The binder, an antibody Fv, covered a largely helical surface of an HTH cro/C1-type domain-containing protein from Pseudonocardia. This surface comprised a short, partly acidic loop and the helices around it, with hydrophobic side chains on one flank and arginines on the other. Structures and effects on binding were all computed predictions, not measurements.

Target sequence: MNLLRLRFTHPDNLTDSEILMAASDLRSDHYRLRPQDVARIVEAVRRRHDLTAREIATLTGYPLRTVFRILRQR

Starting design: VH: QVQLQQPGSELVRPGASVKLSCKASGYTLTGEVLHWVKQRPGQGLEWIGNIISPVGLINYNEKFKRKATLTVDTSSNTAYMELSSLTSEDSAVYFCTVTVRNYWGQGTSVTVSS VL: DVVMTQTPLSLPVSLGDQASISCRSSQSLEEEYGDTNLHWYLQKPGQSPKLLIYKVSNRASGVPDRFSGSGSGTDFTLKISRVEAEDLGVYFCSQRKDSPKTFGGGTKLEIK

Predicted starting complex, target first:
Amino acid sequence: MNLLRLRFTHPDNLTDSEILMAASDLRSDHYRLRPQDVARIVEAVRRRHDLTAREIATLTGYPLRTVFRILRQR
Amino acid sequence: QVQLQQPGSELVRPGASVKLSCKASGYTLTGEVLHWVKQRPGQGLEWIGNIISPVGLINYNEKFKRKATLTVDTSSNTAYMELSSLTSEDSAVYFCTVTVRNYWGQGTSVTVSS
Amino acid sequence: DVVMTQTPLSLPVSLGDQASISCRSSQSLEEEYGDTNLHWYLQKPGQSPKLLIYKVSNRASGVPDRFSGSGSGTDFTLKISRVEAEDLGVYFCSQRKDSPKTFGGGTKLEIK
């Protein structure tokens, strides 16, 4: 999944698989995505997949505290 | 059509290993999280672990970490769980599930008999 | 591990009755971010489990509105307003706040 594409595609228009793959791309992406785009990906994974916040942190490469902060803002 | 196909039963001897299959139809496992669950007769459910297919990350329940090995073969669209060093405690029904889709295999009944 | 305790273990009912199943967790299931990852499954006789309610009160696709979930913290309830024959089976609660995912011992809903 190209993370630049996500700036132009709302997560509600992505499949469950595309959301999971977009989240995994955050681990190795050297781009500086806007905070709102990162938040949309994390929130979509939380909403659409059976993963703990810790598993989402591992999947995305973000610290657990960052995942909690994003999920709290919804 | 069945979205996750598992064999119905396996009869194995103590100390052996068995490799249980879980074949997906109508979608690809590549972009899924697949979980495995154990149910002993007349008892509750135990989560064994999951595999997060896009990144190949595997999370195990510590209880099963030296018992179970989870894999996915993307070319055959099939998930596998290998159970090693079987004992009578391993006799159970084993389900695979893509829980977000509410897809469950029908379960494989493993019987460990001396 | 988070221990999930269900009561009752067996719940005999007549068709059309209201049914109520309790689930308690050994620690709060409320996430730091406000979510509560408490789920309910139904396993009908001879079948695999199926998700019924997710995150306390949200019905899975195709689940009738006679099923409702409620609760917070450590105490949760599943209610069935009018039991039908298709509702019979074993109900499990589960948590996904922490690893490993854990399940309650089950409540068998059966006819008197």
């Amino acid at each position: 999944m190209n993370l630049l594409r996500l700036r132009f595609t709302h997560p509600d228009n992505l499949t469950d698989s595309e959301i999971l793959m977009a989240a995994s791309d955050l681990r190795s992406d050297h781009y500086r995505l806007r905070p709102q785009d990162v938040a949309r990906i994390v929130e979509a994974v939380r909403r659409r997949h059976d993963l703990t916040a810790r598993e989402i942190a591992t999947l995305t490469g973000y610290p657990l505290r960052t995942v909690f902060r994003i999920l709290r803002q919804r | 059509q069945v979205q996750l196909q598992q064999p119905g039963s396996e009869l194995v001897r103590p100390g052996a290993s068995v490799k249980l299959s879980c074949k997906a139809s109508g979608y690809t496992l590549t972009g899924e999280v697949l979980h495995w669950v154990k149910q002993r007769p007349g008892q509750g459910l135990e989560w064994i672990g999951n595999i997060i297919s896009p990144v190949g990350l595997i999370n195990y329940n510590e209880k099963f970490k030296r018992k179970a090995t989870l894999t996915v073969d993307t070319s055959s669209n099939t998930a596998y769980m290998e159970l090693s060093s079987l004992t009578s405690e391993d006799s159970a029904v084993y389900f695979c599930t893509v829980t977000v889709r509410n897809y469950w295999g029908q379960g494989t009944s493993v019987t460990v008999s001396s | 591990d988070v221990v999930m305790t269900q009561t009752p273990l067996s719940l005999p009912v007549s068709l059309g009755d209201q049914a109520s199943i309790s689930c308690r967790s050994s620690q709060s299931l409320e996430e730091e971010y406000g979510d509560t990852n408490l789920h309910w499954y139904l396993q009908k006789p001879g079948q695999s489990p199926k998700l019924l309610i997710y995150k306390v009160s949200n019905r899975a696709s195709g689940v009738p509105d006679r099923f409702s979930g409620s609760g917070s913290g450590t105490d949760f309830t599943l209610k069935i307003s009018r039991v039908e024959a298709e509702d019979l089976g074993v109900y499990f609660c589960s948590q996904r706040k922490d690893s490993p995912k854990t399940f309650g011992g089950g409540t068998k809903l059966e006819i008197k």

Binder residues carry the prefix HC (heavy chain) or LC (light chain) and are numbered sequentially along each chain; residues without a prefix belong to the target.

Where LC R96K was made in CDR-L3, predicted affinity was preserved. The arginine had formed salt bridges with D50 and E55, whereas the lysine kept only the one with D50. New packing by HC V33, V55 and V100 may have compensated, and the starting design was retained.

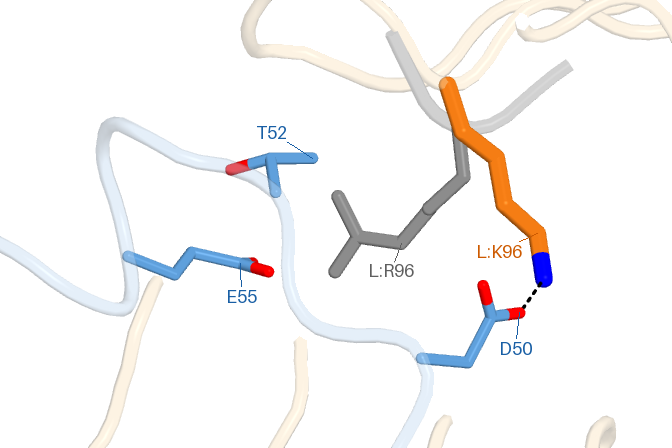
LC R96K beside target D50, T52 and E55, with the old side chain in gray, the new one in orange and target residues in blue. Here and below, any dashes link polar atoms that lie close in one sampled model; the text counts only contacts that most of the models share.

With HC V33T/R101K, affinity was expected to hold steady. In CDR-H1, the more polar threonine only grazed L20 and L51, against which the valine had packed, while the CDR-H3 lysine gained a salt bridge with D16. The two effects may have cancelled, and neither mutation was kept.

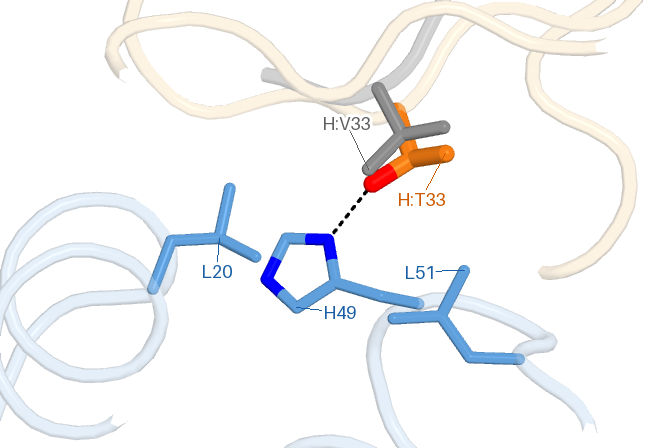
HC V33T with target L20, H49 and L51.

The modelled grip of the LC D35L/K101R variant neither tightened nor loosened. LC position 35, in CDR-L1, made only glancing contact with R46 as either residue. In CDR-L3, the arginine traded the lysine's salt bridge with D50 for one with E55 and a hydrogen bond to the D50 backbone, while HC T99 lost its bond to D50. The pair was set aside.

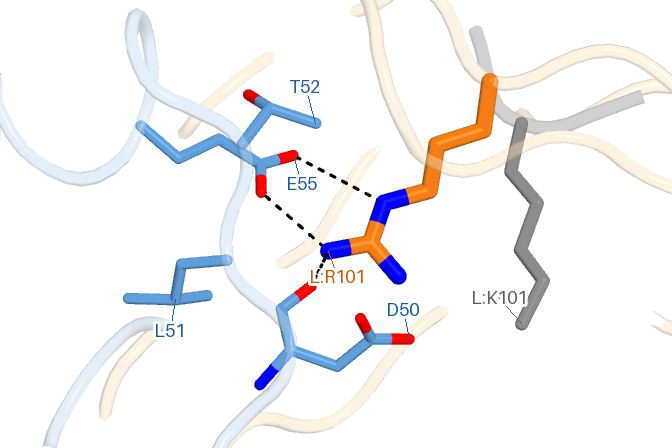
LC K101R with target D50, L51, T52 and E55.

Predicted binding strength for HC G31S seemed level with the best design so far. Packing against S17 replaced the CDR-H1 glycine's backbone hydrogen bond to it, and HC R101 gained a salt bridge with D16. The glycine was retained.

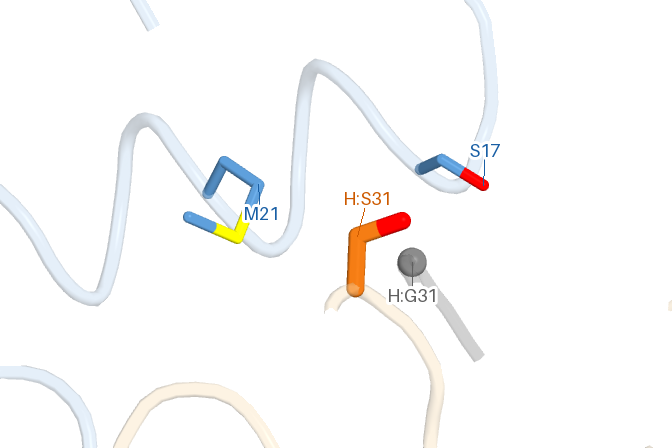
HC G31S with target S17 and M21.

For LC K101R alone, computed binding improved, and this variant became the best design so far. The arginine again engaged the D50 backbone and E55, presumably because its long, branched, charged group could span both, and HC R101 paired with D16. This time HC T99 kept its bond to D50. The comparison suggested that LC D35L had earlier masked the benefit.

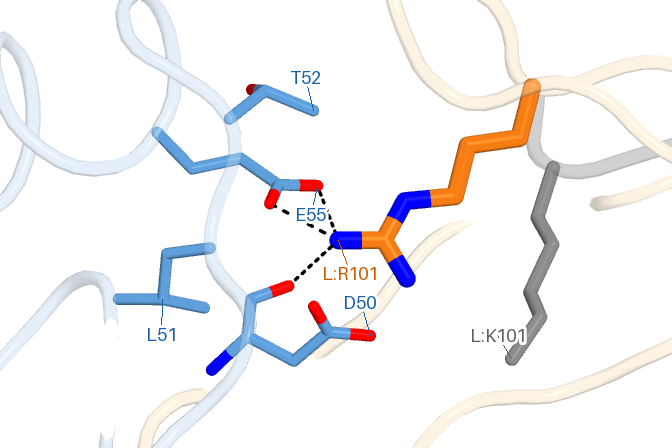
LC K101R with target D50, L51, T52 and E55.

When HC V100T/LC E32S was introduced, predicted binding improved, and both mutations were carried forward. The CDR-H3 valine had packed against H49, whereas the threonine lay loosely among D16, R48, H49 and D50. The CDR-L1 serine still packed against R72 but lacked the glutamate's salt bridge. Although neighbouring HC T99 gained packing on D50, the contacts did not readily explain the gain, and neither mutation could be credited alone.

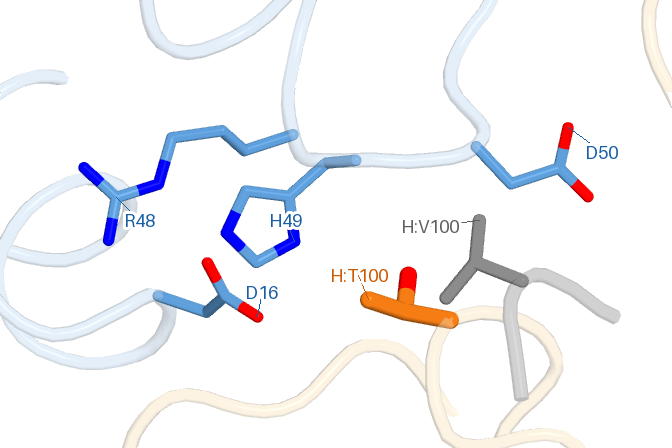
HC V100T with target D16, R48, H49 and D50.

Where LC Y33K was made, predicted affinity slipped, and the mutation was discarded. The CDR-L1 tyrosine had lain against R46, F68, L71 and R72, a patch suited to a broad aromatic ring. The lysine touched only R72, bringing like charges together. The binder also shifted on the target, and HC T99 lost its hold on D50.

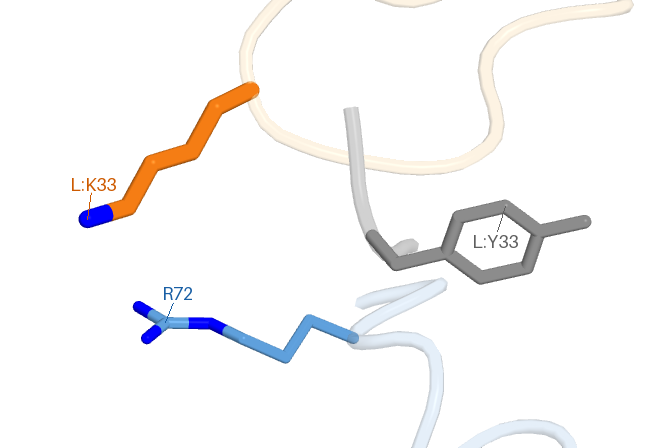
LC Y33K near target R72, with the old binder laid onto the new pose.

With HC G31N/LC R101L, affinity was expected to fall sharply, so neither mutation was kept. The asparagine packed against S17 without the backbone hydrogen bond. The leucine made no stable contact, forfeiting the arginine's bonds to D50 and E55, and HC T99 also let go of D50. Removing a positive charge from this acidic site was a plausible cause, although the pair was not separated.

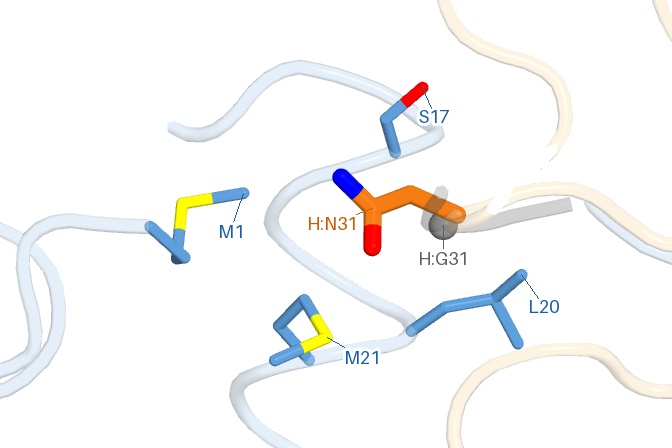
HC G31N with target M1, S17, L20 and M21.

The modelled grip of the HC T30I variant was unchanged. Both side chains merely brushed S17 from the edge of CDR-H1, so the added hydrophobic bulk apparently had little to rest against. The threonine stayed.

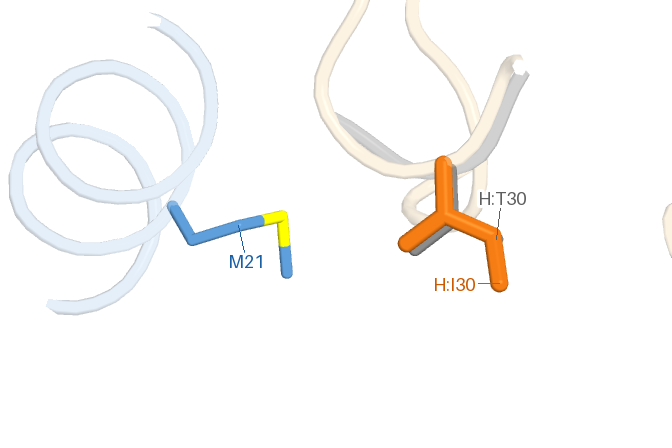
HC T30I with target M21.

Predicted binding strength for HC V55H/L57Q, in CDR-H2, seemed comparable to that of the best design so far. The histidine formed hydrogen bonds with S24 and D25, where the valine had scarcely reached S24. The glutamine exchanged the leucine's packing on R27 and L59 for packing on T58 and a hydrogen bond to the L59 backbone. The new polar bonds may only have repaid the lost packing and the cost of shedding water, and the pair was not adopted.

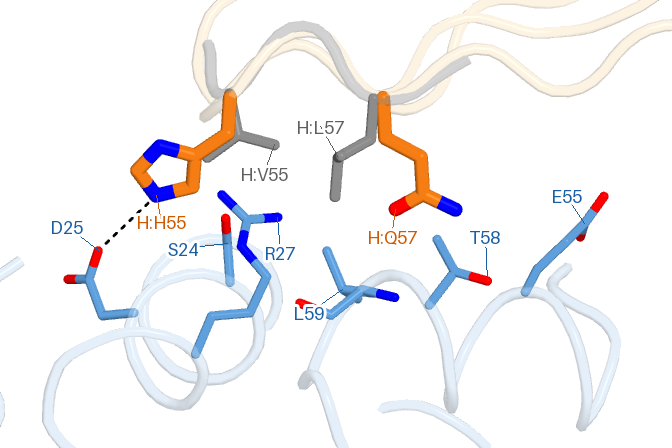
HC V55H/L57Q with target S24, D25, R27, E55, T58 and L59.

For HC N59R, also in CDR-H2, computed binding deteriorated markedly, and the asparagine was retained. The arginine still packed against E55 and added a hydrogen bond to T58, but formed no salt bridge, and HC L57 lost its packing on L59. Crowding by the longer side chain was possible, though these contacts did not fully account for so large a loss.

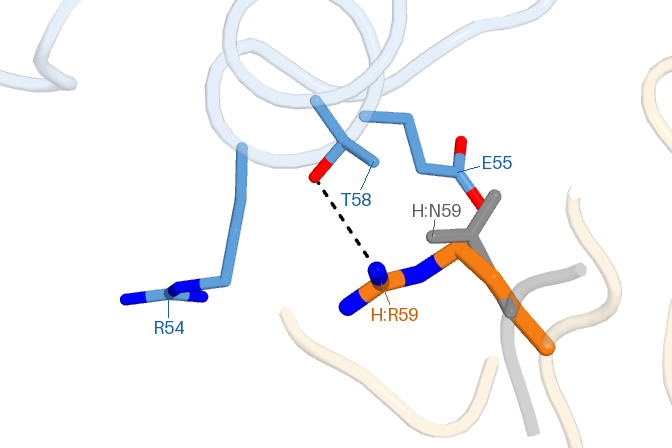
HC N59R with target R54, E55 and T58.

When HC H35M/R101H was introduced, predicted binding weakened, and the pair was rejected. The CDR-H1 histidine had lightly touched D50, whereas the methionine, a poor partner for a carboxylate, made no lasting contact. HC position 101 went from no stable contact to a marginal one with D16. The contacts left the loss largely unexplained, as salt bridges actually appeared between LC D98 and R54 and between LC R101 and D50.

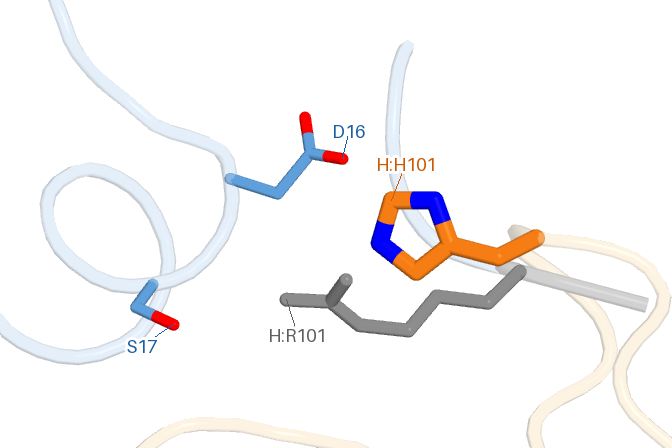
HC R101H with target D16 and S17.

Where HC E32D was made in CDR-H1, predicted affinity climbed, giving a new best design so far. The glutamate had only skimmed L20, whereas the shorter aspartate formed a hydrogen bond with H49, despite lying near the like-charged D16. HC G31 made a backbone-to-backbone hydrogen bond with S17, and HC H35 bonded to both the side chain and backbone of D50. The shorter acid thus appeared to seat the whole loop better.

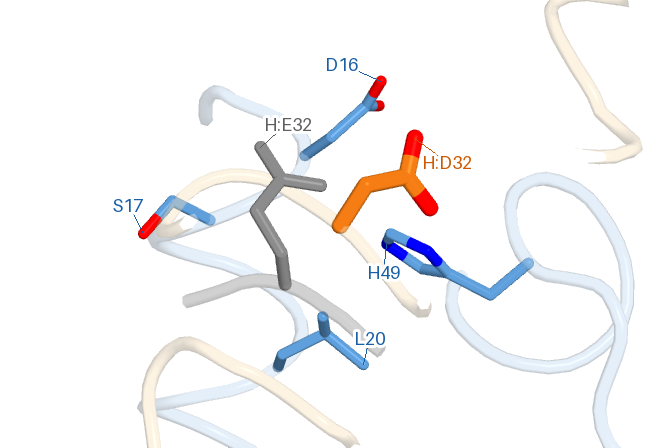
HC E32D with target D16, S17, L20 and H49.

With HC G31K/LC S99D, affinity was expected to remain about the same. The lysine packed against S17 in place of the backbone bond, and the hydrogen bonds from HC D32 to H49 and from HC H35 to the D50 side chain were lost. In CDR-L3, where the serine had made no stable contact, the aspartate formed a salt bridge with R54 but sat close to E55. Neither mutation was kept.

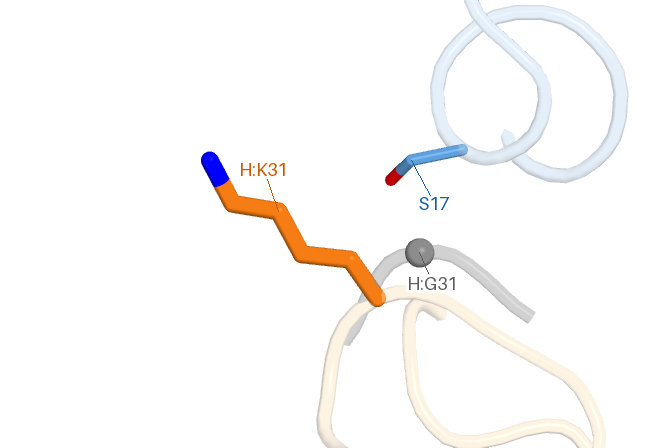
HC G31K with target S17.

The modelled grip of the variant carrying only LC S99D was likewise no tighter or looser. Attraction to R54 was probably offset by repulsion from E55, and the serine was retained.

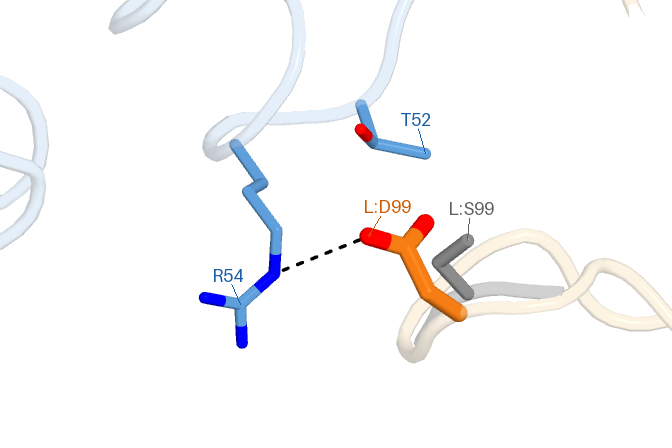
LC S99D with target T52 and R54.

Predicted binding strength for LC E31S/D35N, in CDR-L1, seemed far lower than for the best design so far, and the pair was discarded. LC position 31 was peripheral, grazing F68 before and Q73 after. The aspartate, however, had packed against R46 and formed a salt bridge with it, and the neutral asparagine did neither. HC G31 and HC H35 also lost their hydrogen bonds. Losing negative charge beside this basic patch probably mattered, although neither mutation was tested alone.

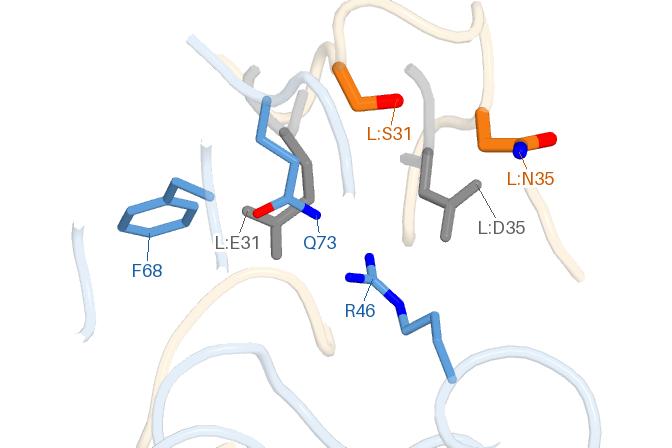
LC E31S/D35N with target R46, F68 and Q73.

For HC T30V/L57G, computed binding deteriorated severely, and neither mutation was adopted. The valine only brushed S17, where the threonine had made no stable contact, while the glycine gave up the leucine's packing on L59. New hydrogen bonds formed to R27 and T58, but those from HC G31 to S17 and HC D32 to H49 disappeared. Since HC position 30 had tolerated isoleucine, the missing leucine side chain was the likelier cause.

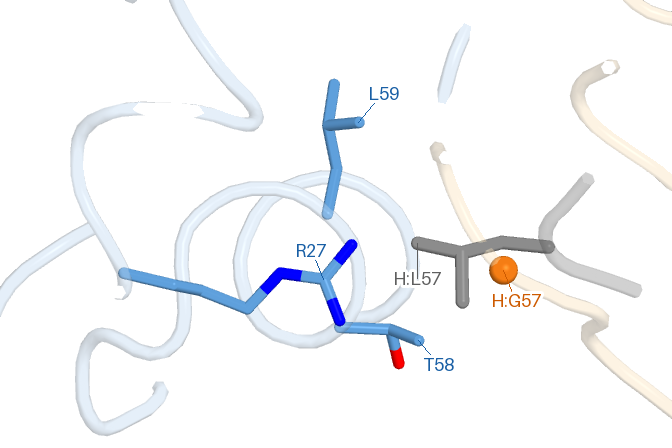
HC L57G with target R27, T58 and L59.

When HC G31L was introduced, predicted binding weakened, and the glycine was kept. Like the other replacements here, the leucine packed against S17 without the backbone bond. Serine and lysine had been tolerated, so losing that bond was not a sufficient explanation. The branched side chain may instead have displaced CDR-H1, since HC H35 lost its hydrogen bonds and packing with D50.

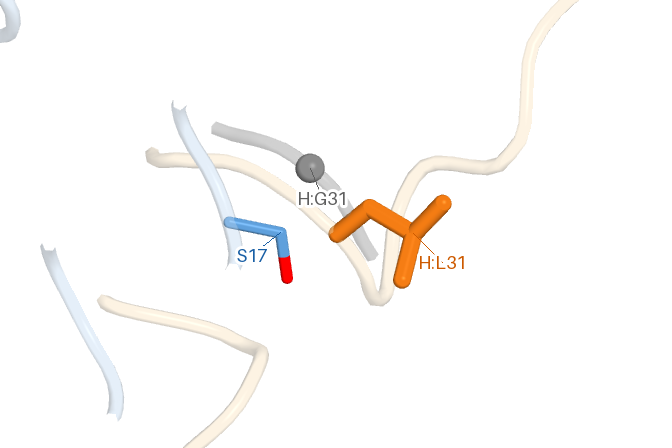
HC G31L with target S17.

The best design overall carried HC E32D/V100T and LC E32S/K101R. It had a confidently modelled interface and was predicted to bind far better than the starting design.

Final design: VH: QVQLQQPGSELVRPGASVKLSCKASGYTLTGDVLHWVKQRPGQGLEWIGNIISPVGLINYNEKFKRKATLTVDTSSNTAYMELSSLTSEDSAVYFCTVTTRNYWGQGTSVTVSS VL: DVVMTQTPLSLPVSLGDQASISCRSSQSLEESYGDTNLHWYLQKPGQSPKLLIYKVSNRASGVPDRFSGSGSGTDFTLKISRVEAEDLGVYFCSQRKDSPRTFGGGTKLEIK

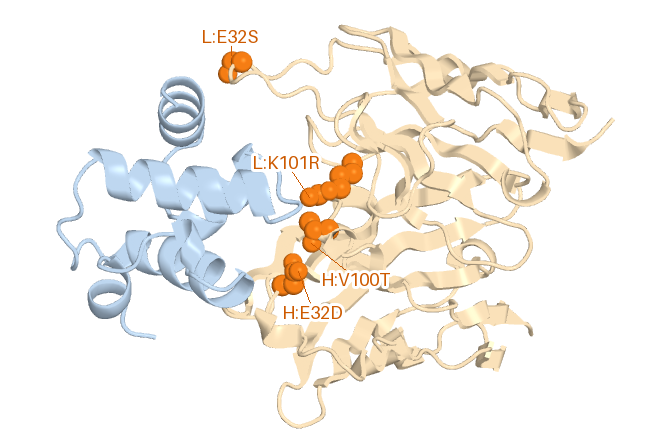
The final complex, with the target in pale blue, the binder in pale orange and side chains that differ from the start as orange spheres.

Overall, the predictions favored a binder that surrounded D50 and E55 with positive charges and hydrogen-bond donors: arginine at LC 101, a basic residue at LC 96, histidine at HC 35 and threonine at HC 99. Beside these, they favored a short acid at HC 32 for H49, and no replacement improved on glycine at HC 31 against S17. HC V33, I52, P54 and L57 covered the hydrophobic patch of L20, L51 and L59, although polar substitutes were tolerated at HC 33 and 57. On the basic flank, the favored residues were an aromatic at LC 33, lying across F68, L71 and R72, and probably an acid at LC 35 for R46. The changes to avoid were lysine at LC 33, arginine at HC 59 and leucine at HC 31 and, judging from paired mutations, loss of charge at LC 35 or LC 101 and loss of the side chain at HC 57. Extra polar bonds at the rim, to S24, D25 or R54, brought no predicted gain.